# Tuning an antibody Fv against FlgA

The starting design was an antibody Fv of 227 residues, modelled against the flagella basal body P-ring formation protein FlgA from Rhodobacterales. Every structure and every effect on binding described here was computed, and none was measured.

Target sequence: MRRAALILALWPWPALAETVVAAQTVRPQTMIGPQHLSVVAADTPGTLSDPALAVGQEARVVLYAGRPIRPGDIGPPAIVDRNQIVQLAYSKGPLRIVAEGRALDRAGVGDAVRVMNLGSRSTVTGVVAEDGTIHVAGTLP

Starting design: VH: QVQLVQSGAEVKKPGASVKVSCKASGYTEPYYLDHWVRQAPGQGLEWMGYIISVINYPKYNEKFKGKATMTSDTSASTAYMELSSLRSDDTAVYYCARSDPSGRYYFHYWGQGTTVTVSS VL: DIVMTQSPSTLSASVGDRVTITCKASQSVDNRLAWYQQKPGKAPKLLISDAFILKSGVPSRFSGSGSGTEFTLTISSLQPDDFATYFCQQVYSSLFTFGQGTKLEIK

Folding the sequences together gives this model.
Amino acid sequence: MRRAALILALWPWPALAETVVAAQTVRPQTMIGPQHLSVVAADTPGTLSDPALAVGQEARVVLYAGRPIRPGDIGPPAIVDRNQIVQLAYSKGPLRIVAEGRALDRAGVGDAVRVMNLGSRSTVTGVVAEDGTIHVAGTLP
Amino acid sequence: QVQLVQSGAEVKKPGASVKVSCKASGYTEPYYLDHWVRQAPGQGLEWMGYIISVINYPKYNEKFKGKATMTSDTSASTAYMELSSLRSDDTAVYYCARSDPSGRYYFHYWGQGTTVTVSS
Amino acid sequence: DIVMTQSPSTLSASVGDRVTITCKASQSVDNRLAWYQQKPGKAPKLLISDAFILKSGVPSRFSGSGSGTEFTLTISSLQPDDFATYFCQQVYSSLFTFGQGTKLEIK
């Protein structure tokens, strides 16, 4: 009699892991709806395990049918386009300074995006706010 | 203007169940998550779970599986959370909250809370 | 599960003080961190998203900073309206967990 097999049958079974996969091929810049997603019982490291983290996001690359979705494959729906002129809002303590910049990438609310300050020609990274302003915290131009 | 209006306070005996409603108005986005958050007297906020709009897909915090049941009636713009087999330690304020996926899942909108009191 | 730990649990301060509340995550949450204010008998109010973005209508004396595992909420000059309980929350992964809260009391 194999004692190891009986012991394994008595151990508590862990909760099943979930992996979010594309239910159909989704093109870049498409808003992801629930119809684009399926949840499978699998443990897939480096991929989404919660469909809530994909619904309402924008596909940033092609999402191939049946493939797991990674956090880097999606992002907030873009409100800033590559090369768009944006407002940079620098803040440090109570001090706030605005400047104009050119966004170097497509970005949505809450994304970090690289922006060239048009006055200084320096590239800075900021976070996209709901009104399209790029916030740069803890430094001044 | 978005509003989440919850059903009124409930007083229940142990072993009973309660169903709390959360009706939304003024919300126009196609997809959203309705969350439920528990706050016991004098305690912090506990996330209980969410339900995804349209597809009625619930996800529970493991602590509340079997205790809470979340549903949604999208046509009535109303989310529901039912607590079963109530005990005195289920006494709490229960909030609904809505996250907008395009706003990165932050809880922008909250109901006023529903006090559920369980006493013998 | 990502555990969010706030410190201090209770903070006593006077009007005009500068106060700082800390939130630590058990693993990196990038900048996916919110701060909420809750007054007695009221629902929480979202103050800050993405670690440092003030929501509309939030006074500029509030600020947030941090990324990864350590975050702070700062009130530069405390006003009477600011005495409340403050919660951090991660929205990086499933469960959307809250910190245990920091009660800010008048000294």

Numbering runs sequentially along each chain, and residues marked heavy or light belong to the antibody.

Heavy Tyr31, Tyr50, Ile52, Tyr57 and Tyr105 gathered around the target stretch from Asp50 to Gln57, which includes a short helix. Heavy Arg104 formed a salt bridge with target Asp111. Light Phe52 and Ile53 lay on the strand residues Val127 and His135 of the target, and light Lys55 paired with target Glu130. Each variant was built from, and compared with, the best design so far, called the incumbent.

## 1. Heavy tyrosine 50 to arginine, light serine 94 to aspartate

Heavy Tyr50 hydrogen-bonded to target Asp50 and packed against Ala52, while light Ser94 also touched that aspartate. The predicted effect on binding was unfavorable. The variant could not be placed reliably on the target. An added carboxylate near target Asp50 may have been repelled, but neither change was tested alone.

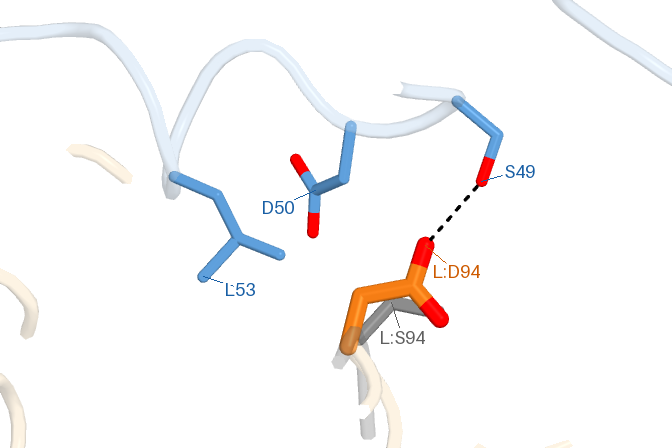
Light serine 94 to aspartate, with the old side chain gray, the new one orange, and target Ser49, Asp50 and Leu53 blue. Throughout, dashed lines are the polar contacts of just the one model drawn; the text follows the consensus of the predictions, so the two can differ.

## 2. Heavy tyrosine 31 to arginine, light serine 94 to tyrosine

Heavy Tyr31 covered target Met31, Gly33, Pro34 and Val55, and light Ser94 met target Asp50. For binding, the pair was predicted to be severely detrimental. No dependable complex emerged. A charge on that nonpolar patch, crowding at light position 94, or both could have been responsible.

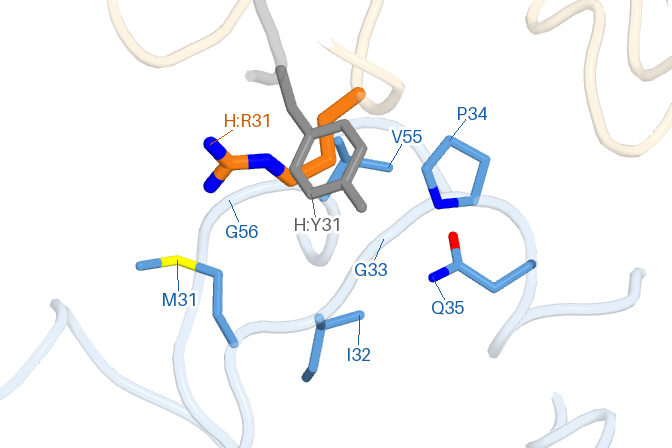
Heavy tyrosine 31 to arginine, near target Met31, Gly33, Pro34 and Val55.

## 3. Heavy histidine 108 to tyrosine

Heavy His108 only grazed target Glu130. The computed call on tyrosine was worse binding. The variant's position on the target was uncertain, and so faint an original contact did not explain the loss.

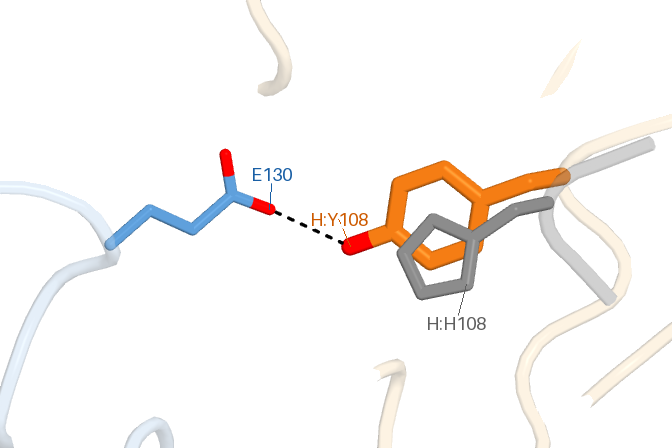
Heavy histidine 108 to tyrosine, near target Glu130.

## 4. Light serine 93 to tyrosine

Light Ser93 made marginal contact with target Leu53. Under this change, the interface was expected to become weaker. No arrangement was trustworthy enough to inspect, though the ring may have been too large for the space. The starting design remained the incumbent.

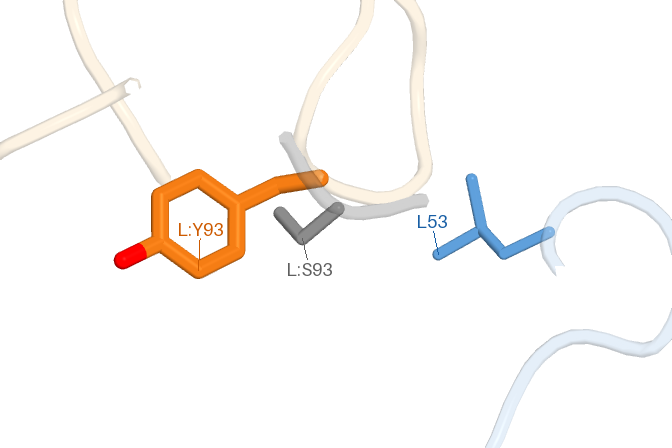
Light serine 93 to tyrosine, near target Leu53.

## 5. Heavy tyrosine 50 to methionine

Heavy Tyr50 lay against target Asp50 and Ala52, hydrogen-bonding to the former. The predicted effect on binding was essentially null, and the change was not kept. Methionine only brushed both residues, and heavy Tyr105 lost its packing against target Ala52. The hydrogen bond to the aspartate therefore appeared dispensable.

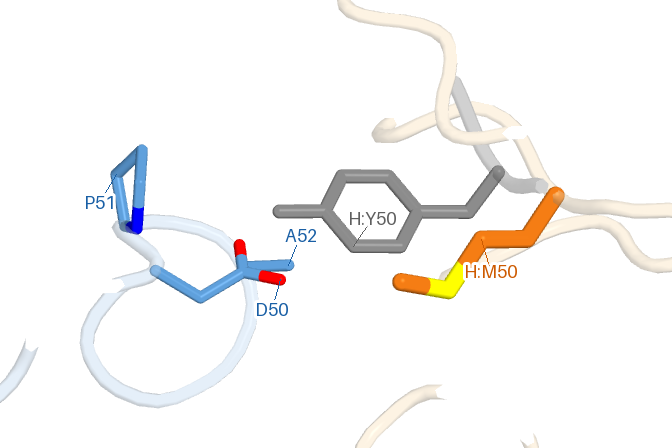
Heavy tyrosine 50 to methionine, near target Asp50, Pro51 and Ala52.

## 6. Heavy isoleucine 52 to methionine

Heavy Ile52 rested on Pro51 and Ala52 of the target helix. For predicted binding, methionine was highly beneficial, and this variant became the incumbent.

Heavy Met52 kept target Ala52 and exchanged Pro51 for Val55. Its neighbors adjusted: heavy Ile55 and Tyr57 both gained target Ala52, and the tyrosine also reached target Asp50. In return, heavy Tyr31 left target Gly33, while target Ala52 lost its packing with heavy Leu33 and its backbone hydrogen bond to heavy Tyr105. Isoleucine branches close to the backbone, whereas methionine is longer and more flexible, which probably let the loop fit this nonpolar surface more closely.

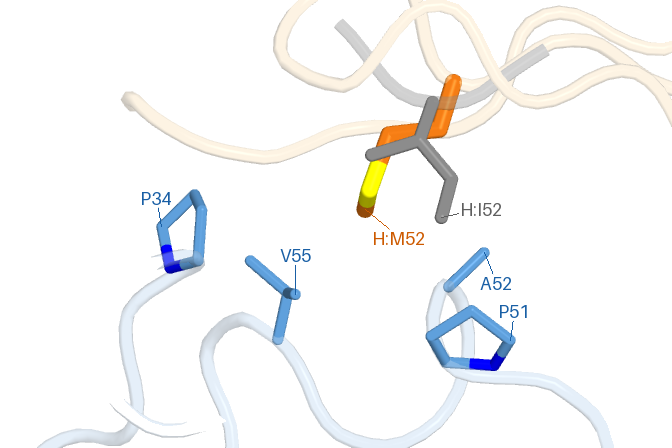
Heavy isoleucine 52 to methionine, near target Pro34, Pro51, Ala52 and Val55.

## 7. Light asparagine 31 to arginine

Light Asn31 scarcely reached target Gly110. The computed call was no real difference, so the incumbent stood. Arginine found no lasting partner on the target, which may be why its charge added nothing, and light Ile53 lost contact with target His135.

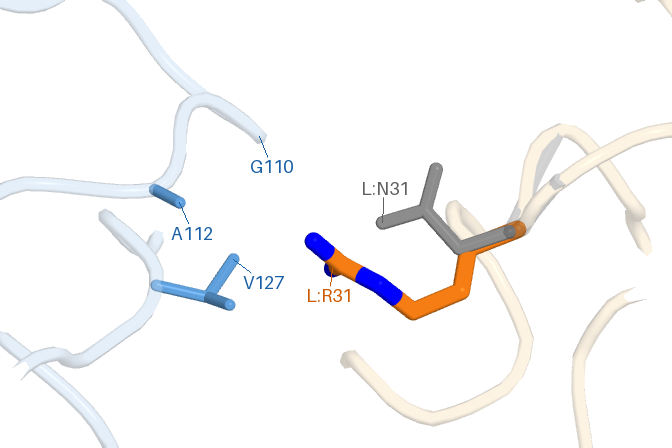
Light asparagine 31 to arginine, near target Gly110, Ala112 and Val127.

## 8. Light valine 29 to alanine

Light Val29 had no persistent contact with the target. With alanine, the interface was expected to be neither stronger nor weaker, and valine stayed. Alanine was equally uninvolved. Heavy Arg104 picked up a hydrogen bond to the backbone of target Gly110 and recovered its intermittent salt bridge with Asp111, without evident benefit.

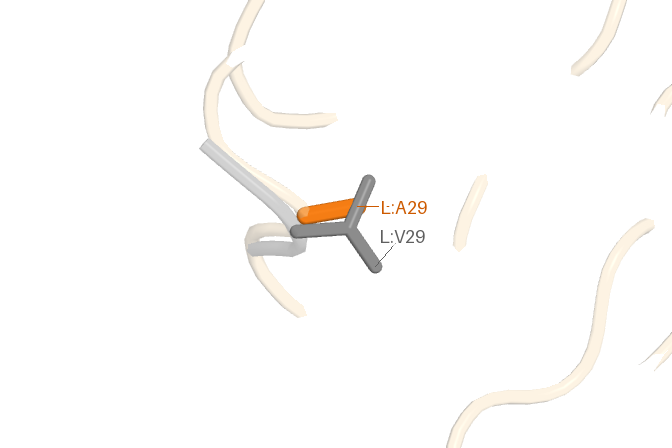
Light valine 29 to alanine, with no target residue close enough to be drawn.

## 9. Light lysine 55 to arginine

Light Lys55 formed a salt bridge with target Glu130. The modelled effect on binding was negligible, and lysine was retained. Arginine merely skimmed the glutamate, while heavy Ser102 gained packing against target Pro77. Either the bridge contributed little, as is common for exposed ion pairs, or the new packing offset its loss.

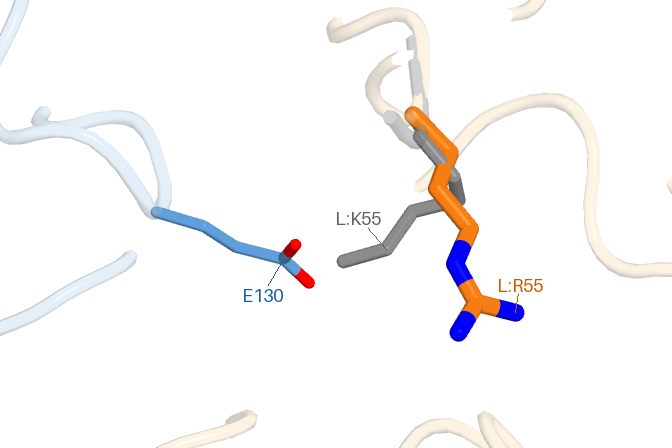
Light lysine 55 to arginine, near target Glu130.

## 10. Heavy lysine 59 to arginine, heavy proline 101 to tyrosine

Heavy Lys59 grazed target Asp50, and heavy Pro101 sat against target Gly56. For binding, the pair was predicted to be detrimental, and it was dropped.

Heavy Arg59 nevertheless formed salt bridges with target Glu18 and Asp50 and a hydrogen bond to the backbone of Ser49. Heavy Tyr101 hardly met target Gly56, and heavy Tyr57 lost target Ala52. Giving up proline's close fit and rigidity may have cost more than the new bonds supplied, although this variant could not separate the changes.

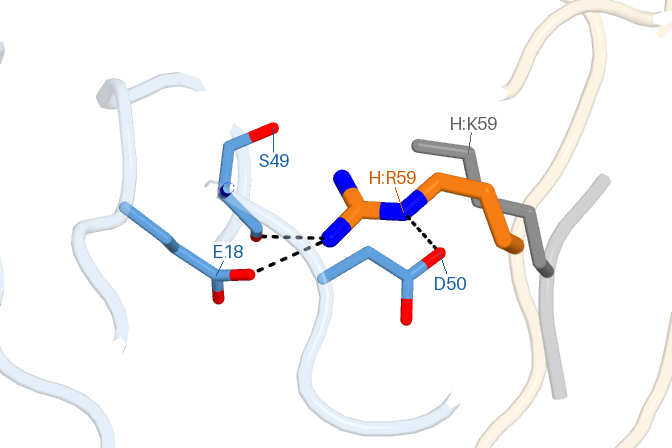
Heavy lysine 59 to arginine, near target Glu18, Ser49 and Asp50.

## 11. Heavy glycine 103 to leucine

Heavy Gly103 made only glancing contact with target Glu130. The computed call was better binding, and leucine joined heavy Met52 in the incumbent.

Heavy Leu103 packed against the glutamate. Heavy Val54 gained target Pro34, heavy Ile55 gained target Val55, and the backbone of heavy Pro101 hydrogen-bonded to target Gln57. A glutamate offers nonpolar carbons as well as a charge, so leucine plausibly filled space beside them and steadied the loop.

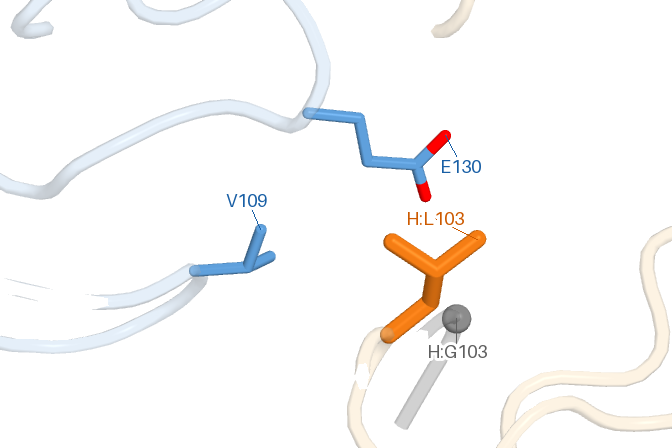
Heavy glycine 103 to leucine, near target Val109 and Glu130.

## 12. Heavy tyrosine 57 to phenylalanine

Heavy Tyr57 spanned target Asp50, Pro51 and Ala52. Without its hydroxyl, the interface was expected to stay about as strong, and the incumbent was unchanged. Phenylalanine preserved the same contacts, suggesting that the ring did the work.

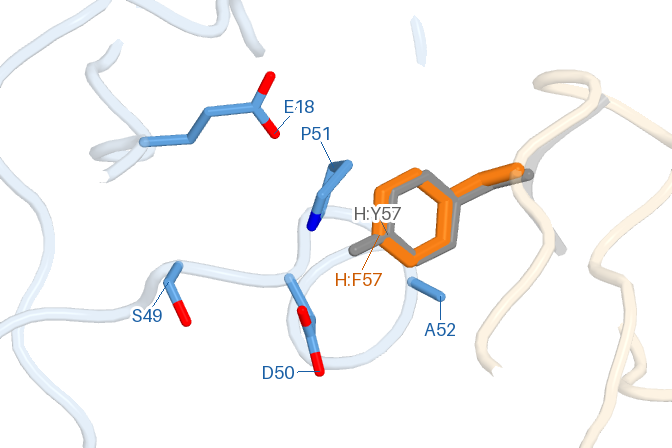
Heavy tyrosine 57 to phenylalanine, near target Asp50, Pro51 and Ala52.

## 13. Heavy leucine 33 to phenylalanine, heavy histidine 108 to glutamine

Heavy Leu33 brushed target Ala52, and heavy His108 by now packed against and hydrogen-bonded to target Glu130. The predicted net effect on binding was null, and neither change was kept.

Heavy Phe33 engaged target Ala52 and Leu53, but heavy Gln108 nearly lost the glutamate. Heavy Arg104 gained polar contacts, while heavy Tyr50, Ile55 and Tyr57 each shed some packing. Gains and losses may have cancelled.

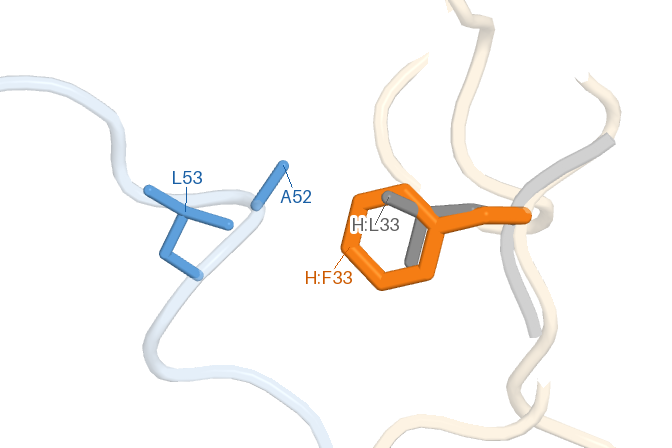
Heavy leucine 33 to phenylalanine, near target Ala52 and Leu53.

## 14. Heavy aspartate 100 to tyrosine, light asparagine 31 to arginine

Neither original residue touched the target consistently. For predicted binding, the pair was beneficial, and both changes entered the incumbent.

The new side chains made no stable target contact either. Heavy Arg104, however, gained a salt bridge with target Asp111 and a hydrogen bond to the backbone of Val109, while nearing the like-charged target Arg60. Heavy Val54 lost target Pro34. The benefit was probably indirect, through loop shape or overall charge. Light Arg31 alone had been neutral in variant 7, which hinted at a role for heavy Tyr100, but the incumbent had since changed and the tyrosine was never tested alone.

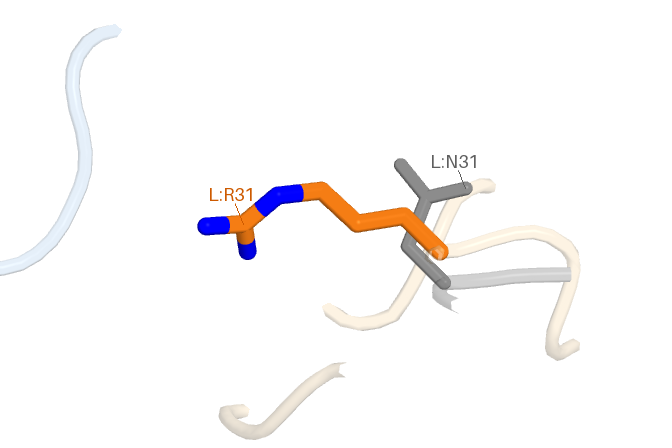
Light asparagine 31 to arginine, with no target residue near enough to appear.

## 15. Heavy leucine 103 to arginine

Heavy Leu103 leaned on target Glu130. The computed call was no appreciable difference, so leucine stayed. Arginine kept the packing and added a salt bridge. Filling the space seemed to matter more than pairing the charge, perhaps because charged groups must shed water to meet.

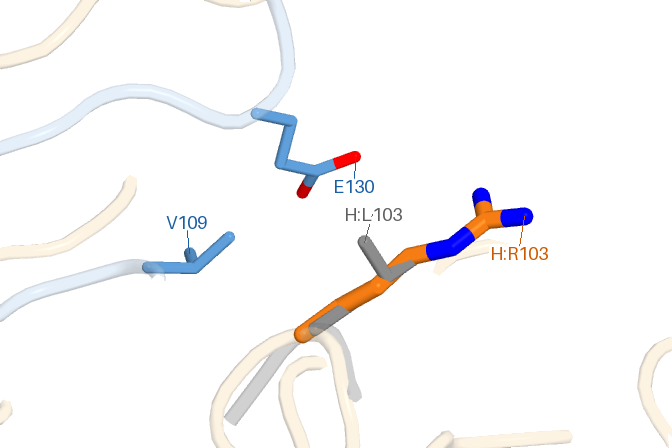
Heavy leucine 103 to arginine, near target Val109 and Glu130.

## 16. Heavy lysine 59 to arginine

Heavy Lys59 still only skirted target Asp50. Under this change, the modelled interface became neither stronger nor weaker, and the incumbent held. Arginine formed a salt bridge with the aspartate, and light Arg31 reached target Val127. This neutral result pointed to the proline replacement as the likelier liability in variant 10, although the backgrounds differed.

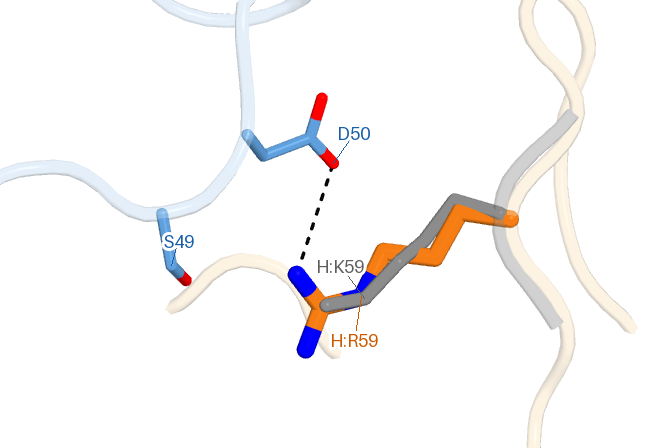
Heavy lysine 59 to arginine, near target Ser49 and Asp50.

## 17. Heavy tyrosine 105 to threonine, light arginine 32 to threonine

Heavy Tyr105 packed against target Leu53 and Gln57, hydrogen-bonding to the leucine's backbone and to the glutamine. Light Arg32 hydrogen-bonded to the backbone of target Gly110. The predicted effect on binding was unfavorable, and the pair was discarded.

Neither threonine held on to the target, and heavy Arg104 lost target Pro76 and Val109. New packing by heavy Leu103 and light Phe52 did not compensate. Threonine was presumably too short, though the loss could not be assigned to either position.

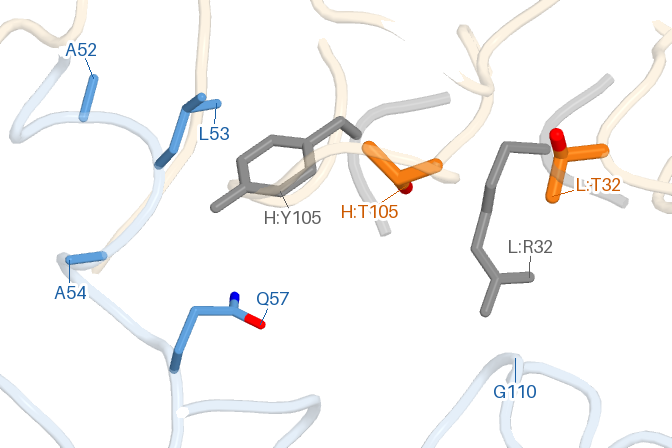
Heavy tyrosine 105 to threonine and light arginine 32 to threonine, near target Leu53, Gln57 and Gly110.

## The final design and what FlgA wants

The best design was variant 14, carrying heavy Met52, Tyr100 and Leu103 and light Arg31. It was predicted to bind far better than the start, and its interface was modelled with confidence.

Final design: VH: QVQLVQSGAEVKKPGASVKVSCKASGYTEPYYLDHWVRQAPGQGLEWMGYIMSVINYPKYNEKFKGKATMTSDTSASTAYMELSSLRSDDTAVYYCARSYPSLRYYFHYWGQGTTVTVSS VL: DIVMTQSPSTLSASVGDRVTITCKASQSVDRRLAWYQQKPGKAPKLLISDAFILKSGVPSRFSGSGSGTEFTLTISSLQPDDFATYFCQQVYSSLFTFGQGTKLEIK

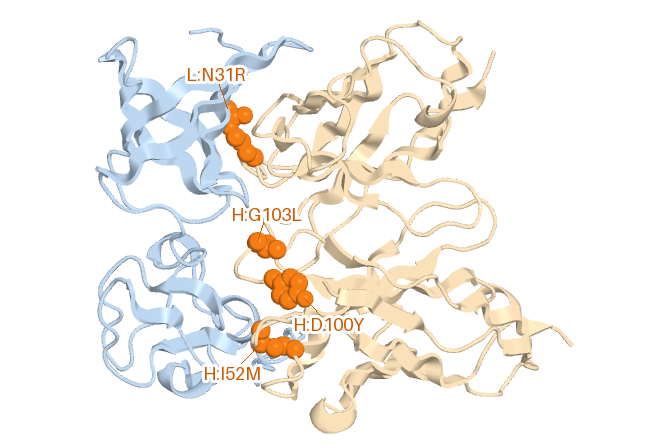
The whole final complex, with the target pale blue, the antibody pale orange, and side chains that differ from the start as orange spheres.

The predictions favored nonpolar packing around target Pro34 and Pro51 to Val55, above all from a flexible methionine at heavy 52, supported by heavy Tyr31, heavy Ile55 and an aromatic ring at heavy 57. Beside target Glu130, they favored a substantial side chain at heavy 103, with leucine and arginine serving about equally. Heavy Pro101 and Tyr105 held the target around Gly56 and Gln57, heavy Arg104 and light Arg32 supplied polar contacts to target Val109 through Asp111, and light Phe52 and Ile53 gave nonpolar cover to target Val127 and His135. Heavy Tyr100 and light Arg31 were favored as a pair.

The predictions argued against tyrosine at heavy 108 or light 93. Less directly, because these changes came in pairs, they discouraged arginine at heavy 31 or 50, aspartate or tyrosine at light 94, tyrosine at heavy 101, and shortening heavy Tyr105 together with light Arg32. Salt bridges added at heavy 59 or 103 brought no predicted gain, so close fit appeared to be a better guide than extra charge pairs.